The target is a DUF2802 domain-containing protein from Mycobacteriaceae, possibly just one domain of it. Its binding site is a largely hydrophobic helical surface with charged residues toward either end and a loop alongside.

Target sequence: MDRKTRTDNADAERELANMADGVILTRALAGVAEVQVWKLETLSAAGDDIDDHERVEASAELTMSLCTYSKQVKQMVDSGQSLADIAHLTGLEVDELRLAVSYAP

Starting design, an 89-residue minibinder: SKLEDFLEIYEEDGKVVIVDKDTGEKVAAKPEEAKELLDYVKSIIKEGRVSDEKLERVAELAKKAADSESDALNLAGIALRTLYNAYLQ

Structure prediction before any mutation:
């Protein structure tokens, strides 16, 4: 294997690792956003006077975070990775990844 | 990438204050536990890879460093966003 081929393979492996790490990180960020929405919904249900603007902003952040996560998964699919490959690279379950792909535009 | 590119860190009233330069969010944290969290985040950045296990550890360390559940959530978000910015932006 010549130097150019080794360099190209290393670049491809790095890019794939970056995409998998992106899936893991965006999923974690969406999880934080989900907990924030749940906290505000719980306080509102308990009768606390939660500002409508704050609830709307938290909901929008969750929607954006889920979309970003789903797009990261879709990017890996579009690069030619099967859901099983993505599950292996990320440690996530195939069923979760399938749901994420169905959400992304 | 270094933590200073993403976070402003200073001491105030016996606490470590961590500020997310991207969002302006800040949280006061217990000094020794905040150091443990920040050292771990720095090690992840240096390693160049993440995993669910590592991010669960980040969240656990944030919970340990924070004075409340709300602060723990905010601190975890700051740490995760720092990792995201260091790796993917």

The binder's helix 3 lies along the target from Gly22 to Lys39. Binder residues Arg49 and Val50, in a loop, and Leu55, in helix 2, cover the patch around target Asp21, Ile24 and Leu25. All structures and binding effects here are model predictions, and experiments might show otherwise. Each trial is compared with the parent, the best design so far.

## Trial 1: Arg49Lys + Leu55Ile

Arg49Lys + Leu55Ile is predicted to impair binding severely. In the parent, Arg49 forms a salt bridge with target Asp21, and Leu55 rests against target Ile24 and Leu25. The variant cannot be placed reliably on the target, and neither swap can be singled out here. Both are dropped.

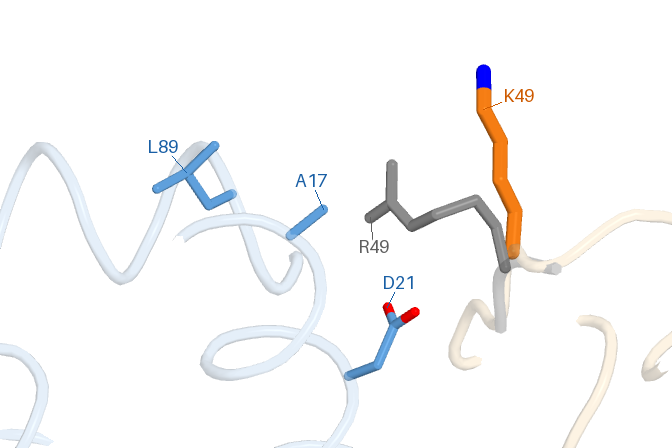
Arg49Lys overlaid on the parent's pose, with the old side chain gray, the new one orange, and target Ala17, Asp21 and Leu89 blue. Dashes in these pictures mark polar contacts in a single prediction; some don't hold up in repeat predictions, and the text doesn't count them.

## Trial 2: Leu73Val + Gly77Val

With Leu73Val + Gly77Val in helix 3, the binder is predicted to bind far more weakly. Leu73 covers target Val32, Val35 and Gln36, while Gly77 grazes target Leu29 and Val32. The variant's position is uncertain, but shortened reach at 73 or crowding at 77 could be responsible. The parent stays.

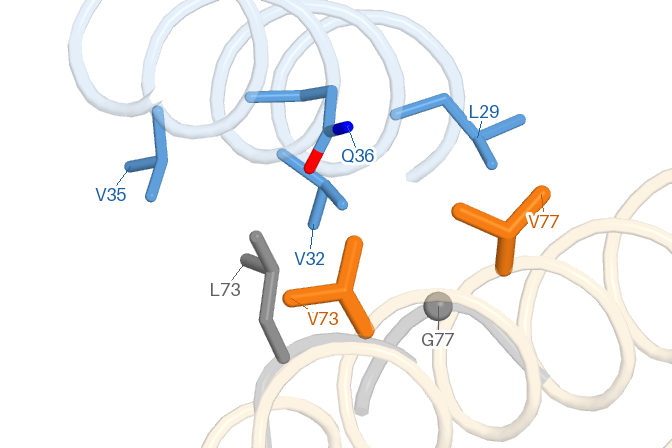
Leu73Val + Gly77Val beside target Leu29, Val32, Val35 and Gln36.

## Trial 3: Asp52Pro

Asp52Pro, in helix 2, is predicted to improve binding greatly. Aspartate only skims target Ile24, Arg27 and Thr90 through Leu92. Proline settles against that isoleucine, and binder Leu55 gains contact with target Ala28. Removing a charge beside hydrophobic surface plausibly helps. This variant becomes the parent.

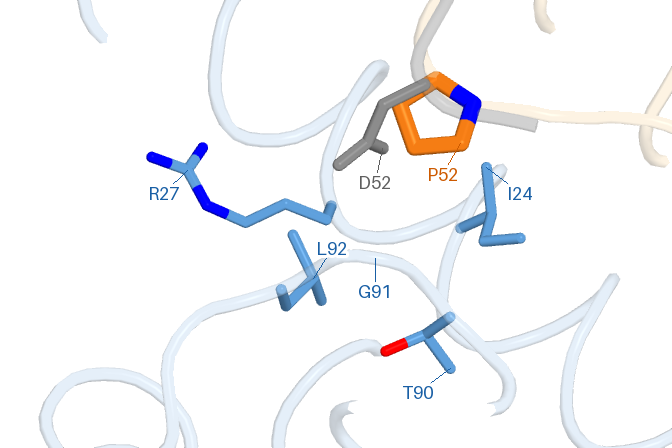
Asp52Pro with target Ile24, Arg27, Thr90, Gly91 and Leu92.

## Trial 4: Lys42Glu

Lys42Glu leaves predicted binding about the same. Neither side chain at this helix 1 position keeps contact with the target, which probably explains why reversing the charge matters little. The swap is not kept.

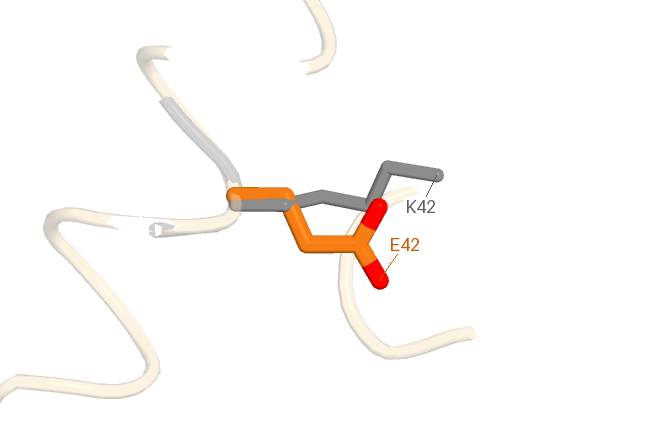
Lys42Glu, with no target residue near enough to draw.

## Trial 5: Leu55Phe

The Leu55Phe variant is predicted to bind much more weakly and is discarded. Leucine fits against target Ile24, Leu25 and Ala28, whereas phenylalanine yields no dependable model of the complex. The rigid aromatic ring may be too large for this space.

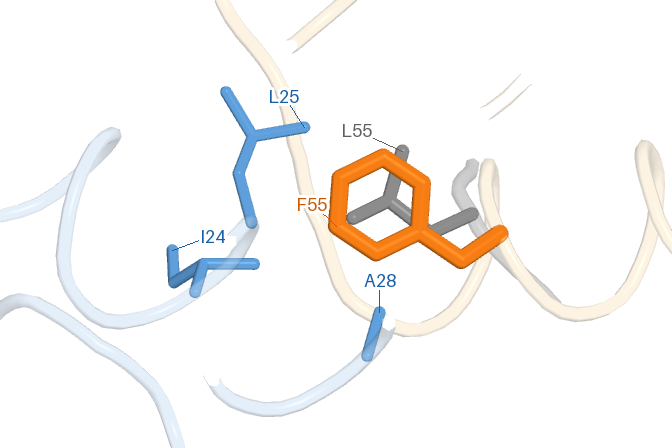
Leu55Phe near target Ile24, Leu25 and Ala28.

## Trial 6: Leu80Val

Leu80Val, in helix 3, makes little difference to predicted binding. Valine retains leucine's contacts with target Ala28 and Leu29. Binder Pro52 and Tyr84 pick up target Thr90 and Leu25, respectively, while binder Leu55 and Leu83 lose target Ala28 and Leu25. These shifts may cancel out, and the parent is retained.

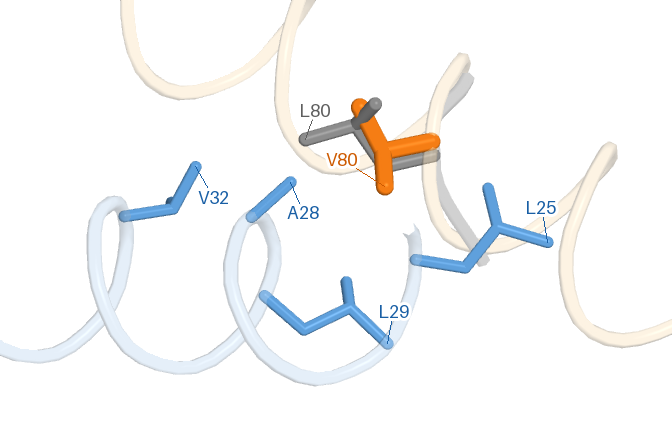
Leu80Val facing target Leu25, Ala28, Leu29 and Val32.

## Trial 7: Leu55Phe + Leu73Ile

Leu55Phe + Leu73Ile is predicted to impair binding sharply. The parent's Leu55 meets target Ile24, Leu25 and Ala28, and its Leu73 meets target Val35 and Gln36; the new contacts cannot be assigned. Leu55Phe alone has a similar effect, so little can be concluded about isoleucine. Neither swap carries forward.

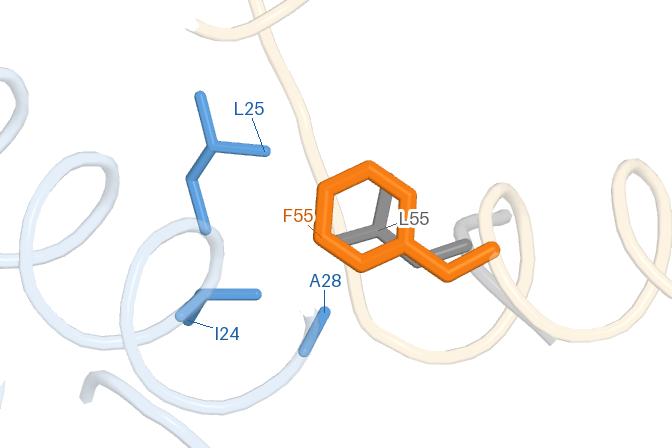
Leu55Phe alongside target Ile24, Leu25 and Ala28.

## Trial 8: Glu69Asp + Leu73Ser

Carrying Glu69Asp + Leu73Ser in helix 3, the binder is predicted to bind more weakly, so the parent stands. Position 69 loses its faint contact with target Lys39. Leu73's packing against target Val35 and Gln36 gives way to serine's glancing contact with target Val32 and Val35. A small polar group may suit these valines poorly, though the swaps are not separated.

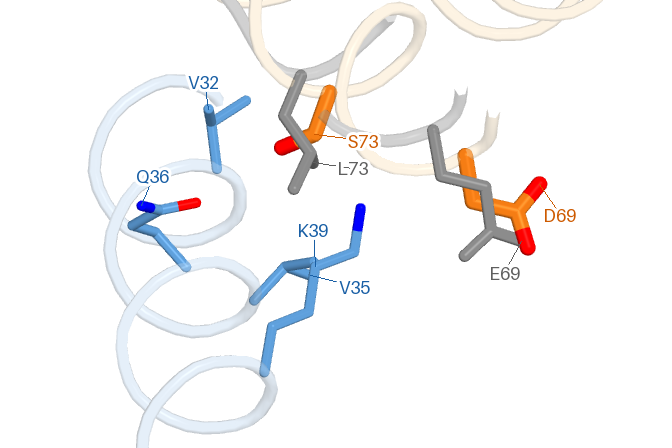
Glu69Asp + Leu73Ser with target Val32, Val35, Gln36 and Lys39.

## Trial 9: Arg49Lys

On its own, Arg49Lys is predicted to impair binding greatly. Arginine lies against target Ala17 and pairs with target Asp21, which lysine hardly reaches despite its matching charge. Helix 3 contacts also shift: binder Tyr87 gains target Asn18 and Gly22, while binder Leu83 and Leu88 lose target Leu25 and Gly22, respectively. The cost may therefore involve more than the loop. Arginine stays.

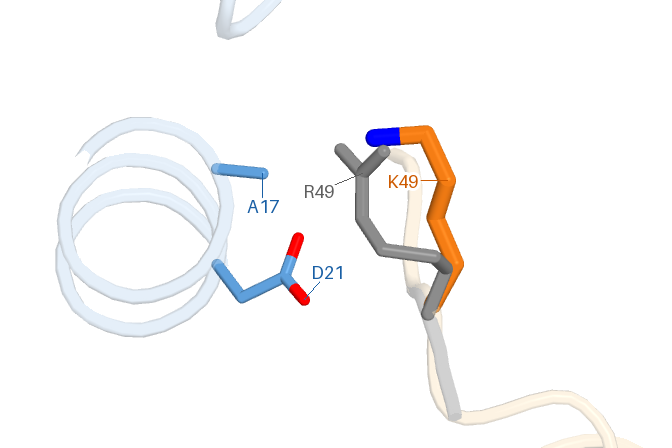
Arg49Lys next to target Ala17 and Asp21.

## Trial 10: Arg81Lys + Leu88Ser

Predicted binding is essentially unchanged by Arg81Lys + Leu88Ser, both in helix 3. Either residue at 81 merely brushes target Leu29. Ser88 gives up leucine's contact with target Gly22, and binder Leu83 loses target Leu25, suggesting that these contacts are dispensable here. The pair is not adopted.

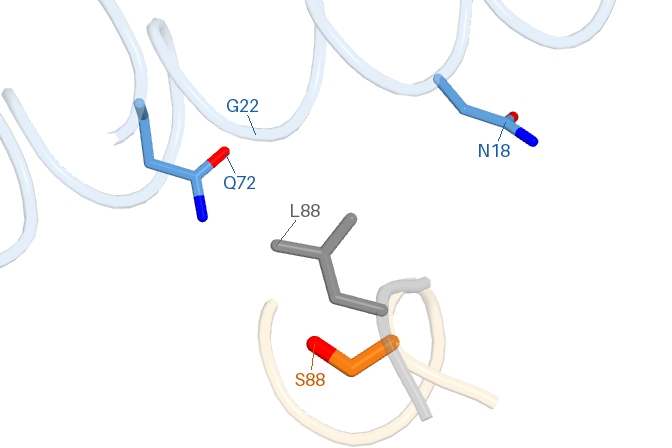
Leu88Ser with target Asn18, Gly22 and Gln72.

## Trial 11: Leu80Trp

The Leu80Trp variant is predicted to bind about as tightly as the parent, which stays. The larger ring keeps target Ala28 and Leu29 and adds Val32. Binder Val50 gains a backbone hydrogen bond to target Asp21, but binder Leu55 loses target Ala28. Position 80 seems to accommodate bulk without benefiting from it.

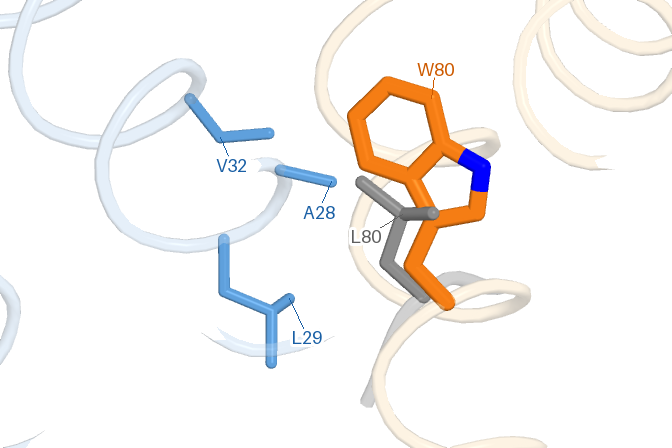
Leu80Trp beside target Ala28, Leu29 and Val32.

## Trial 12: Pro52Gln + Leu55Val

Pro52Gln + Leu55Val is predicted to improve binding. Glutamine trades proline's contact with target Ile24 for a hydrogen bond to the backbone of target Thr90 and packing against Gly91. The smaller Val55 keeps target Ala28 but releases Ile24 and Leu25, while binder Tyr84 gains target Leu25. Reaching the target loop may help, although neither swap is isolated. Both enter the new parent.

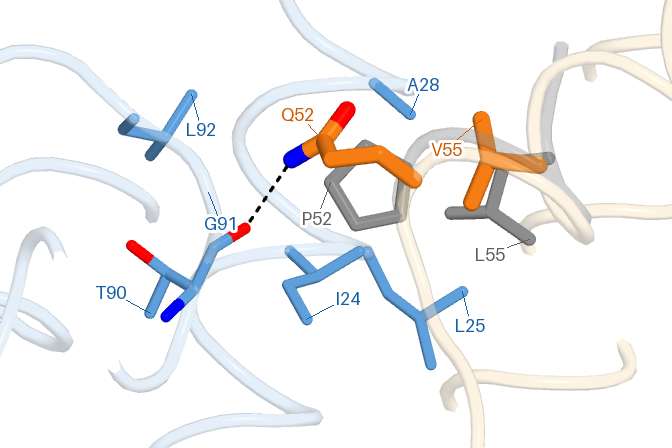
Pro52Gln + Leu55Val among target Ile24, Leu25, Ala28, Thr90, Gly91 and Leu92.

## Trial 13: Gln52Ile + Leu80Met

Gln52Ile + Leu80Met has little predicted effect on binding. Isoleucine loses the hydrogen bond to target Thr90 but nestles against target Ile24, Gly91 and Leu92, so nonpolar packing may compensate. Methionine preserves leucine's contacts with target Ala28 and Leu29, while binder Val55 loses that alanine. Neither swap is kept.

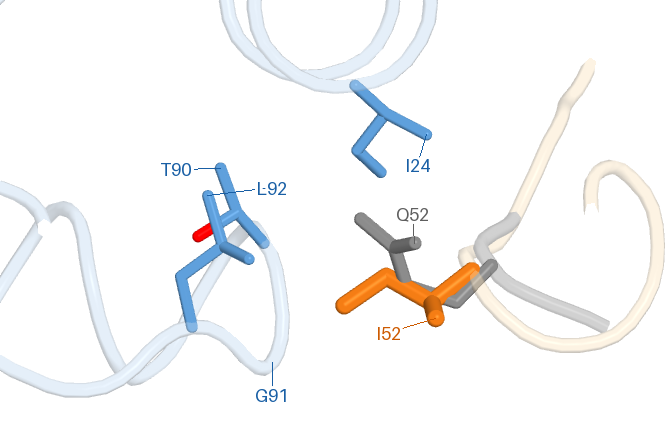
Gln52Ile near target Ile24, Thr90, Gly91 and Leu92.

## Trial 14: Arg49Gln

With Arg49Gln, predicted binding holds roughly steady. Glutamine forfeits the salt bridge and only lightly contacts target Ala17 and Asp21, so the bridge appears unnecessary in this parent. The contacts do not explain why lysine fares so much worse in the earlier one. Arg49 is retained.

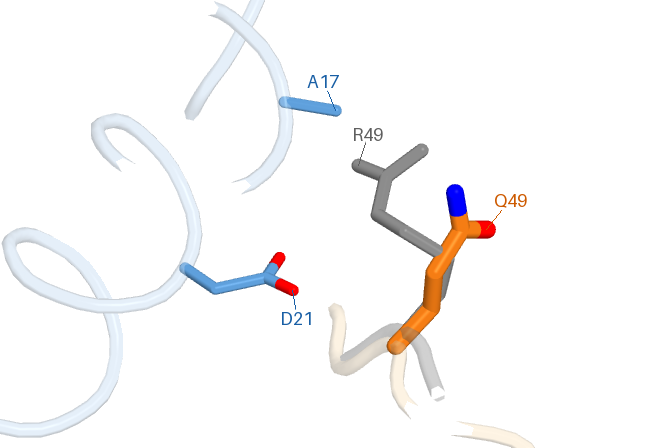
Arg49Gln with target Ala17 and Asp21.

## Trial 15: Tyr87Trp

Tyr87Trp, in helix 3, gives a variant that is predicted to bind more tightly. Tyrosine rests on target Asp21 and Leu25. Tryptophan spans target Asn18, Gly22 and Leu25, and hydrogen-bonds to the asparagine's backbone and side chain. Its broad ring probably suits the open surface over glycine while offering a hydrogen-bond donor. Binder Arg49 loses contact with target Ala17. The swap carries forward.

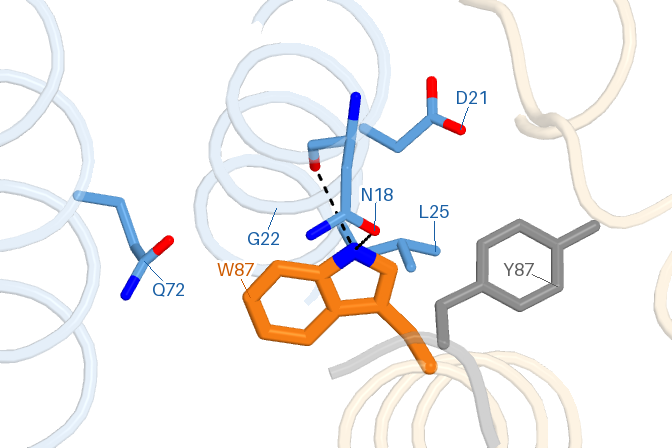
Tyr87Trp beside target Asn18, Asp21, Gly22, Leu25 and Gln72.

## Trial 16: Leu73Pro

Leu73Pro is predicted to leave binding much as it is. Of leucine's contacts with target Val32, Val35 and Gln36, proline keeps only Val35. Proline also tends to disturb helices, and the contacts do not account for this tolerance. The parent remains.

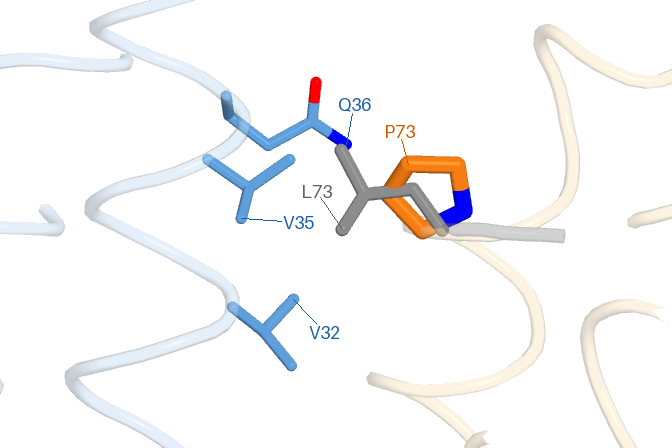
Leu73Pro facing target Val32, Val35 and Gln36.

## Final design

The best design, from trial 15, carries Asp52Gln + Leu55Val + Tyr87Trp and is predicted to bind far more tightly than the start, with a confidently modelled interface.

Final sequence: SKLEDFLEIYEEDGKVVIVDKDTGEKVAAKPEEAKELLDYVKSIIKEGRVSQEKVERVAELAKKAADSESDALNLAGIALRTLYNAWLQ

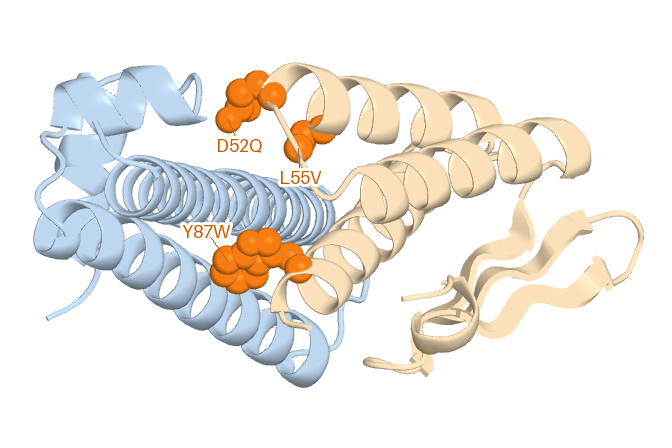
The final complex, with the target pale blue, the binder pale orange and side chains that differ from the start as orange spheres.

## What the target wants

The predictions favor hydrophobic coverage of the target helix, supplied by binder Val50, Val55, Leu73, Leu80, Leu83, Tyr84 and Trp87. Polar contacts border it: binder Arg49, Gln52, Ser70 and Trp87 engage target Asp21, Thr90, Lys39 and Asn18, respectively.

On the binder, they favor tryptophan at 87, an uncharged residue at 52 and a compact aliphatic one at 55, such as glutamine paired with valine. Position 80 accepts hydrophobic side chains of varied size, 73 accepts leucine or proline, and 49 takes arginine or, in the parent tested, glutamine.

The choices to avoid are lysine at 49, aspartate at 52 and phenylalanine at 55. Leu73Val + Gly77Val and Glu69Asp + Leu73Ser are also predicted to impair binding, though that evidence applies only to the pairs.